The site addressed here, on serine acetyltransferase from Curtobacterium, poses a mixed chemical problem. It consists largely of loops, with some strand and a short helix, and its small nonpolar side chains lie among acidic and basic ones. An antibody Fv has to cover the nonpolar surface while accommodating both kinds of charge and the exposed backbone.

Target sequence: MEIPAHVEIGSGLQVMHRGFGVVLHPRTVIGNNVTIYHGVTIGRGDVWVPEVASALGGFVIHDDAIICAGAKIICARGSLTIGEGAIVGANAVVTKSVPAGEIWAGCPARRIGTR

Starting Fv: VH: EVQLVESGGGLVQPGGSLRLSCAASGFTLEYAVIHWVRQAPGKGLEWVAYIYTYTGVTDYADSVKGRFTISADTSKNTAYLQMNSLRAEDTAVYYCSREDRDSYDPYAMDYWGQGTLVTVSS VL: DIQMTQSPSSLSASVGDRVTITCRASQAIYKFFAWYQQKPGKAPKLLIYAADKLQSGVPSRFSGSGSGTDFTLTISSLQPEDFATYYCQSTLDLPTFGQGTKVEIK

The two are predicted to dock like this:
Amino acid sequence: MEIPAHVEIGSGLQVMHRGFGVVLHPRTVIGNNVTIYHGVTIGRGDVWVPEVASALGGFVIHDDAIICAGAKIICARGSLTIGEGAIVGANAVVTKSVPAGEIWAGCPARRIGTR
Amino acid sequence: EVQLVESGGGLVQPGGSLRLSCAASGFTLEYAVIHWVRQAPGKGLEWVAYIYTYTGVTDYADSVKGRFTISADTSKNTAYLQMNSLRAEDTAVYYCSREDRDSYDPYAMDYWGQGTLVTVSS
Amino acid sequence: DIQMTQSPSSLSASVGDRVTITCRASQAIYKFFAWYQQKPGKAPKLLIYAADKLQSGVPSRFSGSGSGTDFTLTISSLQPEDFATYYCQSTLDLPTFGQGTKVEIK
Repeated sequence: MEIPAHVEIGSGLQVMHRGFGVVLHPRTVIGNNVTIYHGVTIGRGDVWVPEVASALGGFVIHDDAIICAGAKIICARGSLTIGEGAIVGANAVVTKSVPAGEIWAGCPARRIGTR
Repeated sequence: EVQLVESGGGLVQPGGSLRLSCAASGFTLEYAVIHWVRQAPGKGLEWVAYIYTYTGVTDYADSVKGRFTISADTSKNTAYLQMNSLRAEDTAVYYCSREDRDSYDPYAMDYWGQGTLVTVSS
Repeated sequence: DIQMTQSPSSLSASVGDRVTITCRASQAIYKFFAWYQQKPGKAPKLLIYAADKLQSGVPSRFSGSGSGTDFTLTISSLQPEDFATYYCQSTLDLPTFGQGTKVEIK
């Protein structure tokens, strides 16, 4: 599990399977009681742009969110937010903010339900 | 020494157009993020637009979407705000500002110009 | 959009007073937050970024605290040059400013 020093993390983070293969972008903020499974990637979508020039603002994983195994949370511009209590399904490719309480899955990820 | 100097403000009638300039010195616009922020007389600050100059990515406040266009010319080290279909409520001092991008900390606007006044009046 | 609500809208204080200004975000913005000072006829000046980090050149009497939704700017001993209007700002998503807090001489 690679967590850059800059990542802000709230209380009660649950890291499943010792966070094997988890990689977080430095501009990531994690709220309280978030669950992150193995193989999750949070990263830039604009990888050909120098980091200093990236339009990425950051990532916010709100309280009680669950990020399932192998999910890819990718943002090329602005910020991407996983809402309070939202669930990102296994191996989902998320490129847009997920509203609070919603369940998103697939590639590209889309809403499949509510929690 | 980082400086931003706005120009191009003035008196314009409703429905008119005006182009503001933001001349930068002491740093290059090549990798910069430039904002326009306005302040109506006696009122607070209102964000207007930004540009990520390297990628050309822009965004706008809802109040100006479709009427204002932000751009930059890195060869002149200058950003612009093209304002069309001006309304009385667009009357304000317009500031340009730079976003500090030196760290992974949440960004903030670390340098501001002195502002240029735009008055939209019949 | 994220709404930023400052409190109070104005206050009167004397030189040497401890001054506290608060700002509340309509949703959690964690440390995506800044404070600015503006004197009449002048551009805003950055005081605090990332909620609690002091900008270079800003006197140590200024401090910021908070994360999530509730943020505070404190001036530990008010000086004559500190009479100004103070704005908070969310930097999560599109920038959003609070309505301002005017600090006046008593």

Nothing here is measured in the lab: the structures are computed, and each effect is judged by how a predictive model rates the interface. Binder residues are marked HC (heavy chain) or LC (light chain) and numbered sequentially along each chain, while unmarked residues belong to the target. Each design modifies the current lead, initially the starting Fv, and is compared with it.

## Design 1: CDR-H1 and CDR-H2

HC Y31I/Y52T ranks far worse. In the starting Fv, HC Tyr31 rests against Val52 and Ala53 of the helix, and HC Tyr52 covers the adjoining Ser54 and Ala55. The new design has no reliable modelled pose. Short, branched side chains may cover these small residues less well than broad rings do.

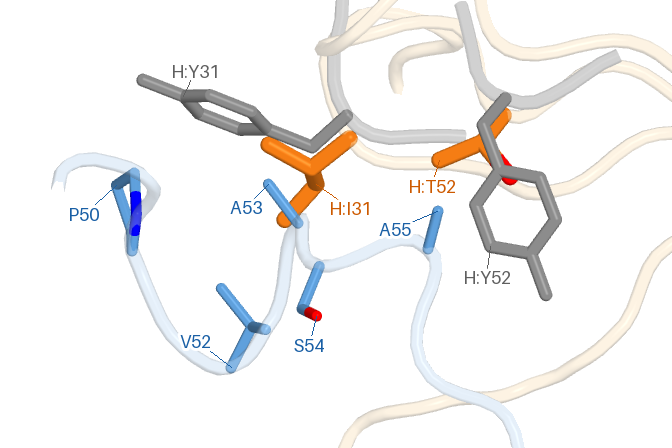
HC Y31I/Y52T beside Val52, Ala53, Ser54 and Ala55, with old side chains gray, new ones orange and target residues blue. Only one of the repeated predictions is pictured each time, with dashes for its possible hydrogen bonds; the text goes by what most predictions agree on, which may be fewer bonds.

## Design 2: CDR-H3 and CDR-L2

HC E99T/R101K with LC A51K is a far better predicted binder and becomes the current lead. LC Lys51 forms a salt bridge with Glu8, where alanine had no steady contact. HC Arg101 sat near the like-charged Arg27; the lysine avoids this, keeps the hydrogen bond to the Ser54 backbone, adds one to the Val52 backbone and lies against Val52 and Ala53. HC 99 makes no steady contact either way. The new charge pair is a plausible contributor, but no replacement is tested alone.

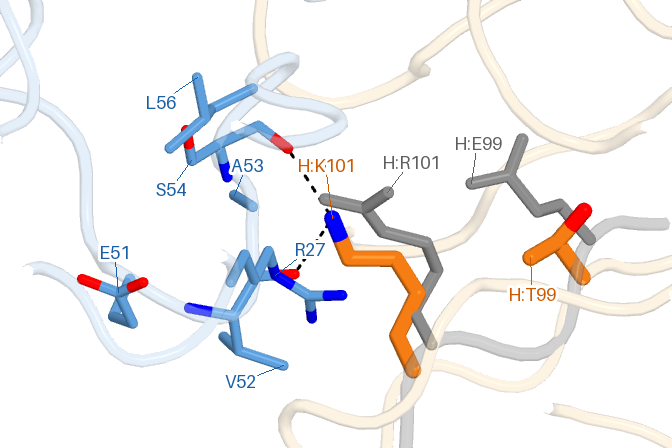
HC E99T/R101K with Arg27 and the stretch from Glu51 to Leu56.

## Design 3: HC 33 and 53

HC V33A/T53V comes out ahead in the prediction and is carried forward. Neither position, in CDR-H1 and CDR-H2 respectively, touches the target steadily before or after. Nearby, HC Val57 gains packing on Arg77 while HC Lys101 loses it on Val52. These shifts do not clearly explain the gain.

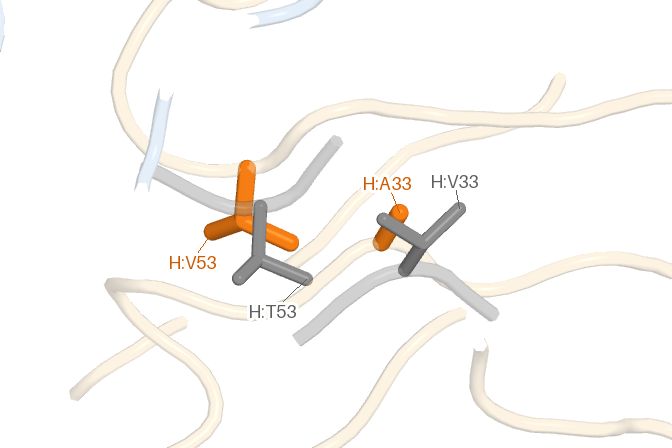
HC V33A/T53V, with no target residue close enough to be drawn.

## Design 4: CDR-H3 and CDR-L1

HC S103T/Y104F with LC Y30S ranks worse. HC Thr103 keeps the backbone hydrogen bond to Arg27 and adds contact with Glu51, and HC Phe104 still meets His6 and Pro26. LC Tyr30, however, spanned Val29, Gly31 and Val60 and hydrogen-bonded to His62, whereas serine reaches only Val29. LC Phe32 also loses Val60, so reduced coverage of these strand valines is a likely cost.

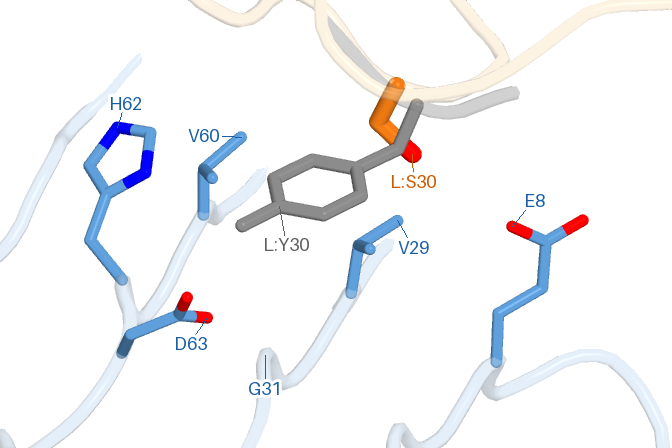
LC Y30S with Val29, Gly31, Val60 and His62.

## Design 5: HC 107 and LC 30

HC Y107H with LC Y30N is a poorer predicted binder. HC Tyr107 in CDR-H3 lay against Arg27 and hydrogen-bonded to it and to the backbone of Ser54 and Leu56; the shorter histidine only grazes Arg27 and Leu56. LC Asn30, like serine, retains just Val29. Both replacements give up tyrosine's reach, and new backbone hydrogen bonds from HC Asp105 and LC Asp93 apparently do not compensate.

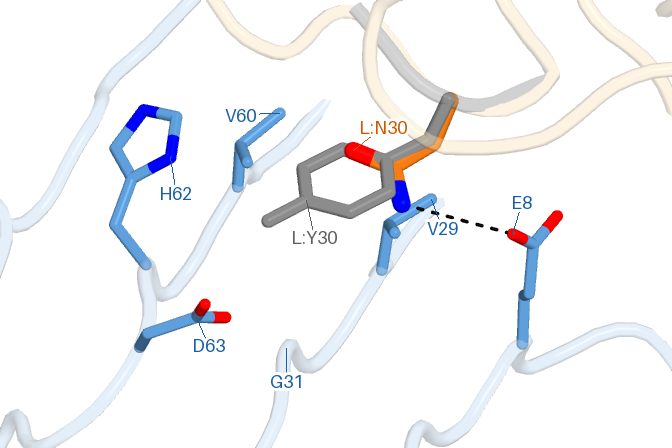
LC Y30N with Val29, Gly31, Val60 and His62.

## Design 6: CDR-H2 and CDR-L1

HC Y52R/T55I with LC K31V comes out far behind, and the model cannot place it with confidence. In the current lead, HC Tyr52 covers Ser54 and Ala55, HC Thr55 touches Val49, and LC Lys31 lies along Glu8 and Val29 while hydrogen-bonding to the His6 backbone. Valine has no side-chain donor for that bond, though any of these replacements could be responsible.

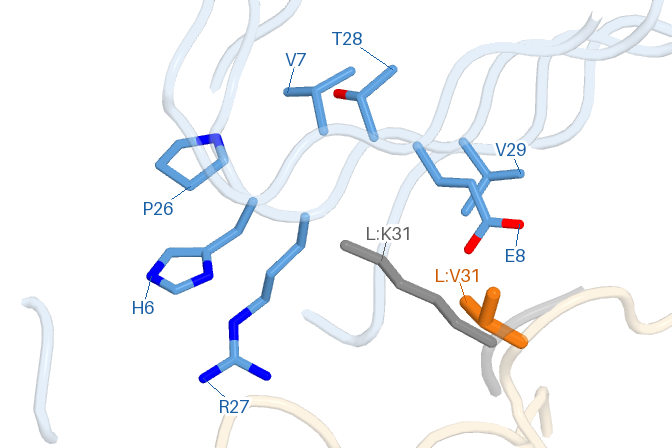
LC K31V with His6, Glu8 and Val29.

## Design 7: HC 29 and 108

HC L29F/A108G ranks better and takes over as the current lead. Neither the CDR-H1 position nor the CDR-H3 position has a steady target contact in either form. HC Lys101 regains Val52 and hydrogen-bonds to the Leu56 backbone, but also comes close to Arg27, and HC Tyr107 stops packing on Arg27. The benefit may come indirectly from loop shape, since these mixed changes do not account for it.

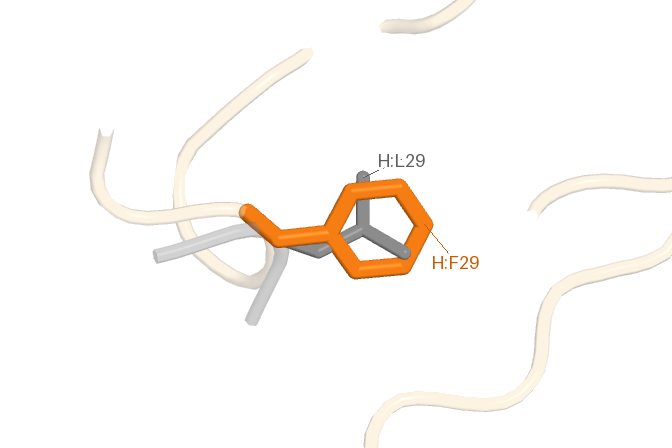
HC L29F/A108G, with no target residue near enough to appear.

## Design 8: HC 57 and 101

HC V57I/K101R ranks about the same, so the current lead stays. HC Ile57 meets Ala55 and Arg77 as valine did. HC Arg101 keeps the lysine's contacts, including its proximity to Arg27, and adds packing on Ser54 and a salt bridge with Glu51. HC Asp59 also pairs with Arg77. These extra charge pairs bring no predicted gain, and arginine's showing here suggests that R101K was not the main benefit in design 2.

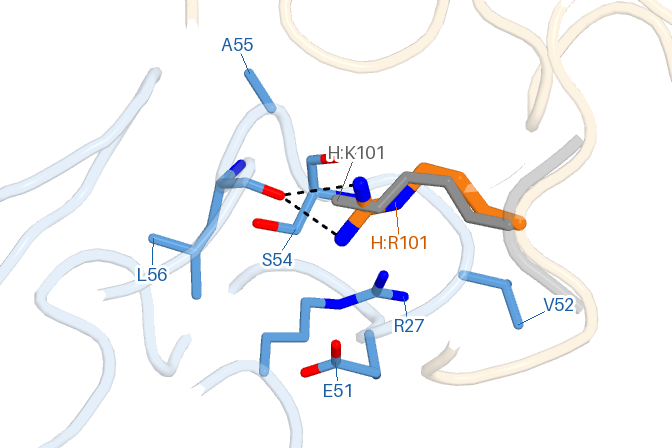
HC K101R with Arg27, Glu51, Val52, Ser54 and Leu56.

## Design 9: HC 52 and LC 31

HC Y52L with LC K31E is a far poorer predicted binder, with no dependable pose. Leucine removes the ring over Ser54 and Ala55. Glutamate cannot donate the lysine's hydrogen bond to the His6 backbone and would put a negative charge beside Glu8. Either change could be costly.

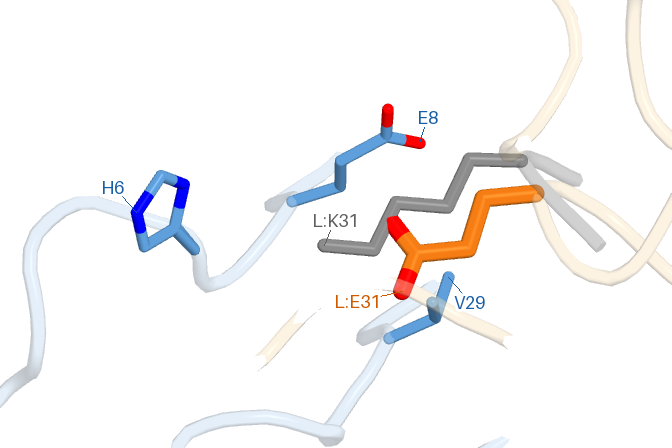
LC K31E with His6, Glu8 and Val29.

## Design 10: CDR-H2, CDR-H3 and CDR-L1

HC Y54F/D105S with LC K31F ranks far worse. HC Phe54 preserves the tyrosine's contacts with Val49, Pro50 and Ala53, and HC 105 only brushes His6 and Arg27 in either form. LC Phe31 still meets Glu8 and Val29 and adds Arg27, but loses the His6 hydrogen bond. HC Tyr104 also loses its contacts with Arg27 and Glu51. Added nonpolar bulk seems a poor exchange for these interactions.

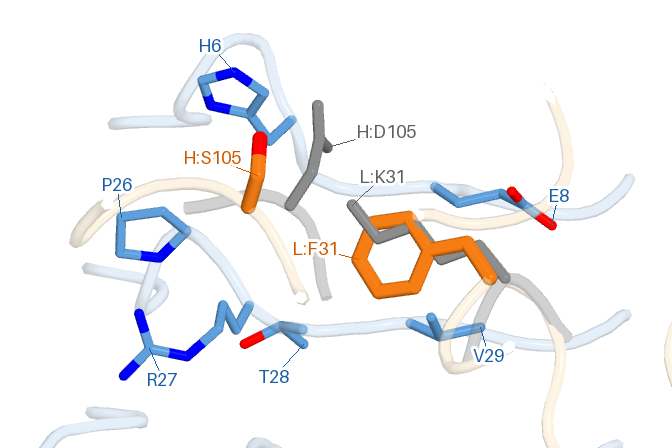
LC K31F and HC D105S with His6, Glu8, Arg27 and Val29.

## Design 11: HC 31, 52 and 54

HC Y31F/Y52R/Y54L falls far behind in the prediction. HC Phe31 keeps Val52 but loses Ala53, and HC Leu54 keeps Ala53 but loses Val49 and Pro50. HC Arg52 retains Ala55 and trades packing on Ser54 for hydrogen bonds to the backbone of Val52 and Ala53. In CDR-H3, HC Ser103 and HC Tyr104 lose contacts with Arg27, although HC Asp105 gains one. Broad ring coverage around the helix appears to be worth more than the new polar bonds.

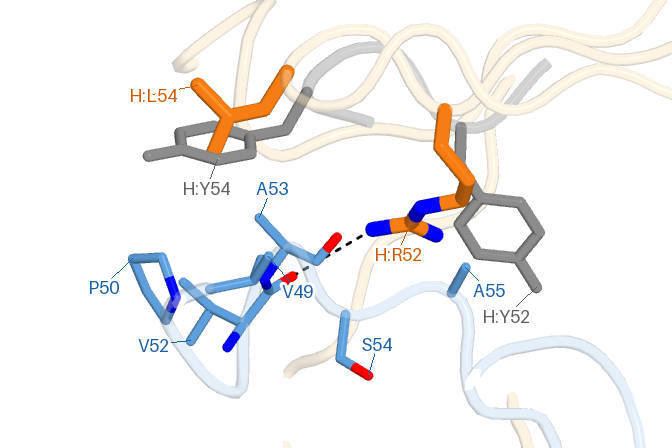
HC Y31F/Y52R/Y54L, shown at HC 52 and 54, with Val49, Pro50 and Val52 to Ala55.

## Design 12: HC 101 and 102

HC K101F/D102F comes out level with the current lead and is not kept. HC Phe101 still touches Val52, shedding both the like-charge approach to Arg27 and the hydrogen bonds to the Ser54 and Leu56 backbone, effects that may offset each other. HC 102 remains without steady contact, and HC Tyr104 gains a hydrogen bond to Glu51.

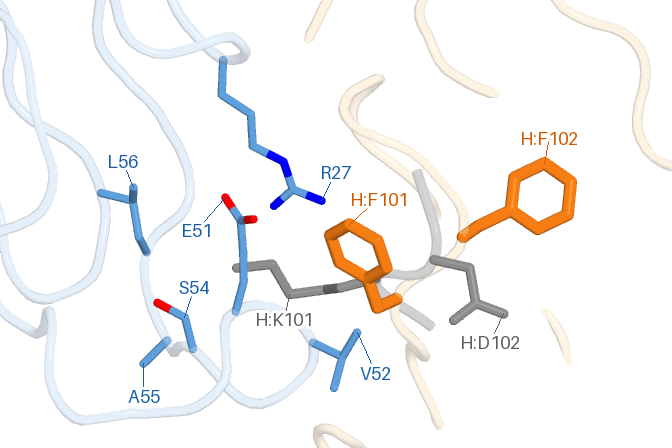
HC K101F/D102F with Arg27, Val52, Ser54 and Leu56.

## Design 13: HC 57, HC 103 and LC 30

HC V57T/S103I with LC Y30P ranks far worse. HC Thr57 keeps Ala55 and Arg77, and HC Ile103 keeps the backbone bond to Arg27 while adding Glu51. LC Pro30 touches Val29 and Val60 but loses Gly31 and His62. HC Tyr104 again loses Arg27 and Glu51, perhaps crowded by its larger neighbor. These losses seem to outweigh new bonds from HC Asp59 to Arg77 and HC Asp102 to Arg27.

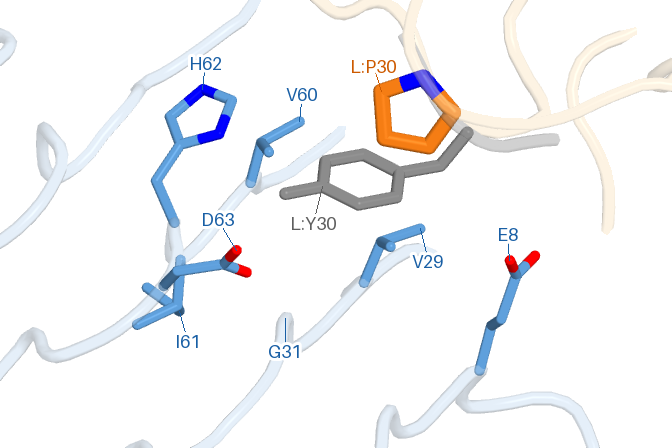
LC Y30P with Val29, Gly31, Val60 and His62.

## Design 14: HC 57 and 59

HC V57P/D59E leaves the ranking essentially unchanged and is not adopted. In CDR-H2, proline keeps Arg77 but loses Ala55, while the longer HC Glu59 forms a salt bridge with Arg77, which aspartate only grazed. Water may compete for this charge pair and limit its value.

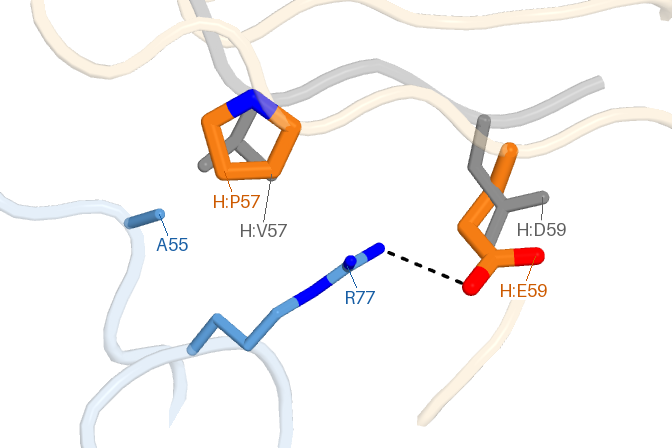
HC V57P/D59E with Ala55 and Arg77.

## Design 15: HC 57 and 103

HC V57I/S103G is a comparable predicted binder, and the current lead stands. HC Ile57 again meets Ala55 and Arg77, and HC Asp59 pairs with Arg77. HC Gly103 preserves the hydrogen bond to Arg27, which uses the binder's backbone and needs no side chain.

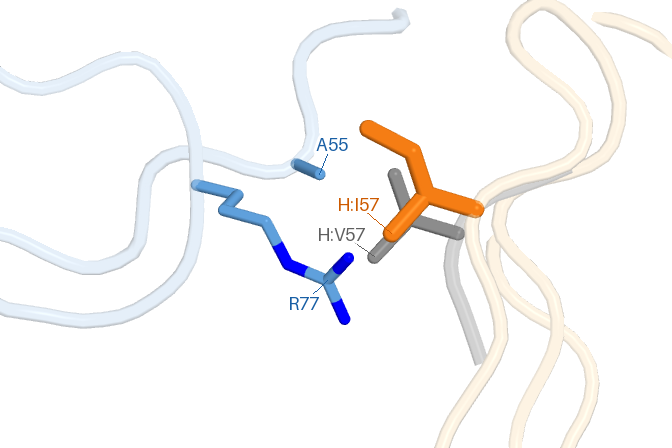
HC V57I with Ala55 and Arg77.

## What the predictions favor

The best overall is design 7, which carries HC L29F/V33A/T53V/E99T/R101K/A108G and LC A51K. It ranks far better than the starting Fv and has a confidently predicted interface.

Final Fv: VH: EVQLVESGGGLVQPGGSLRLSCAASGFTFEYAAIHWVRQAPGKGLEWVAYIYVYTGVTDYADSVKGRFTISADTSKNTAYLQMNSLRAEDTAVYYCSRTDKDSYDPYGMDYWGQGTLVTVSS VL: DIQMTQSPSSLSASVGDRVTITCRASQAIYKFFAWYQQKPGKAPKLLIYAKDKLQSGVPSRFSGSGSGTDFTLTISSLQPEDFATYYCQSTLDLPTFGQGTKVEIK

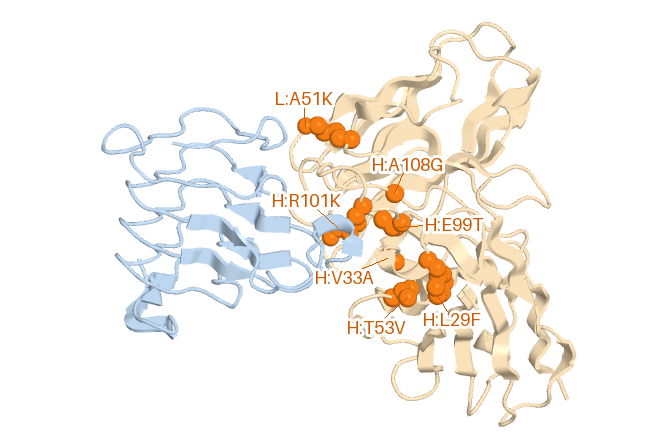
The final complex, with the target pale blue, the binder pale orange and side chains that differ from the start as orange spheres.

Because replacements come in groups, preferences at single positions are inferences. The predictions favor broad aromatic coverage of both ends of the site. HC Tyr31, Tyr52 and Tyr54 cover the surface from Val49 to Ala55. LC Tyr30, supported by LC Phe32 and Leu92, covers Val29 and Val60 and hydrogen-bonds to His62. Between them, HC Tyr104 lies against His6, Pro26, Arg27 and Glu51. Near Glu8, long cationic side chains are favored: LC Lys51 for the salt bridge and LC Lys31 for the His6 backbone bond.

HC 57 and 101 tolerate varied side chains, and HC 103 appears to need only its backbone. Extra salt bridges to Arg77 or Glu51 show no predicted benefit, while replacements outside the contact surface can help. The predictions argue against shrinking the interface tyrosines, including HC Tyr107, exchanging HC Tyr52 for arginine, putting a nonpolar or acidic residue at LC 31, or pulling HC Tyr104 away from Arg27.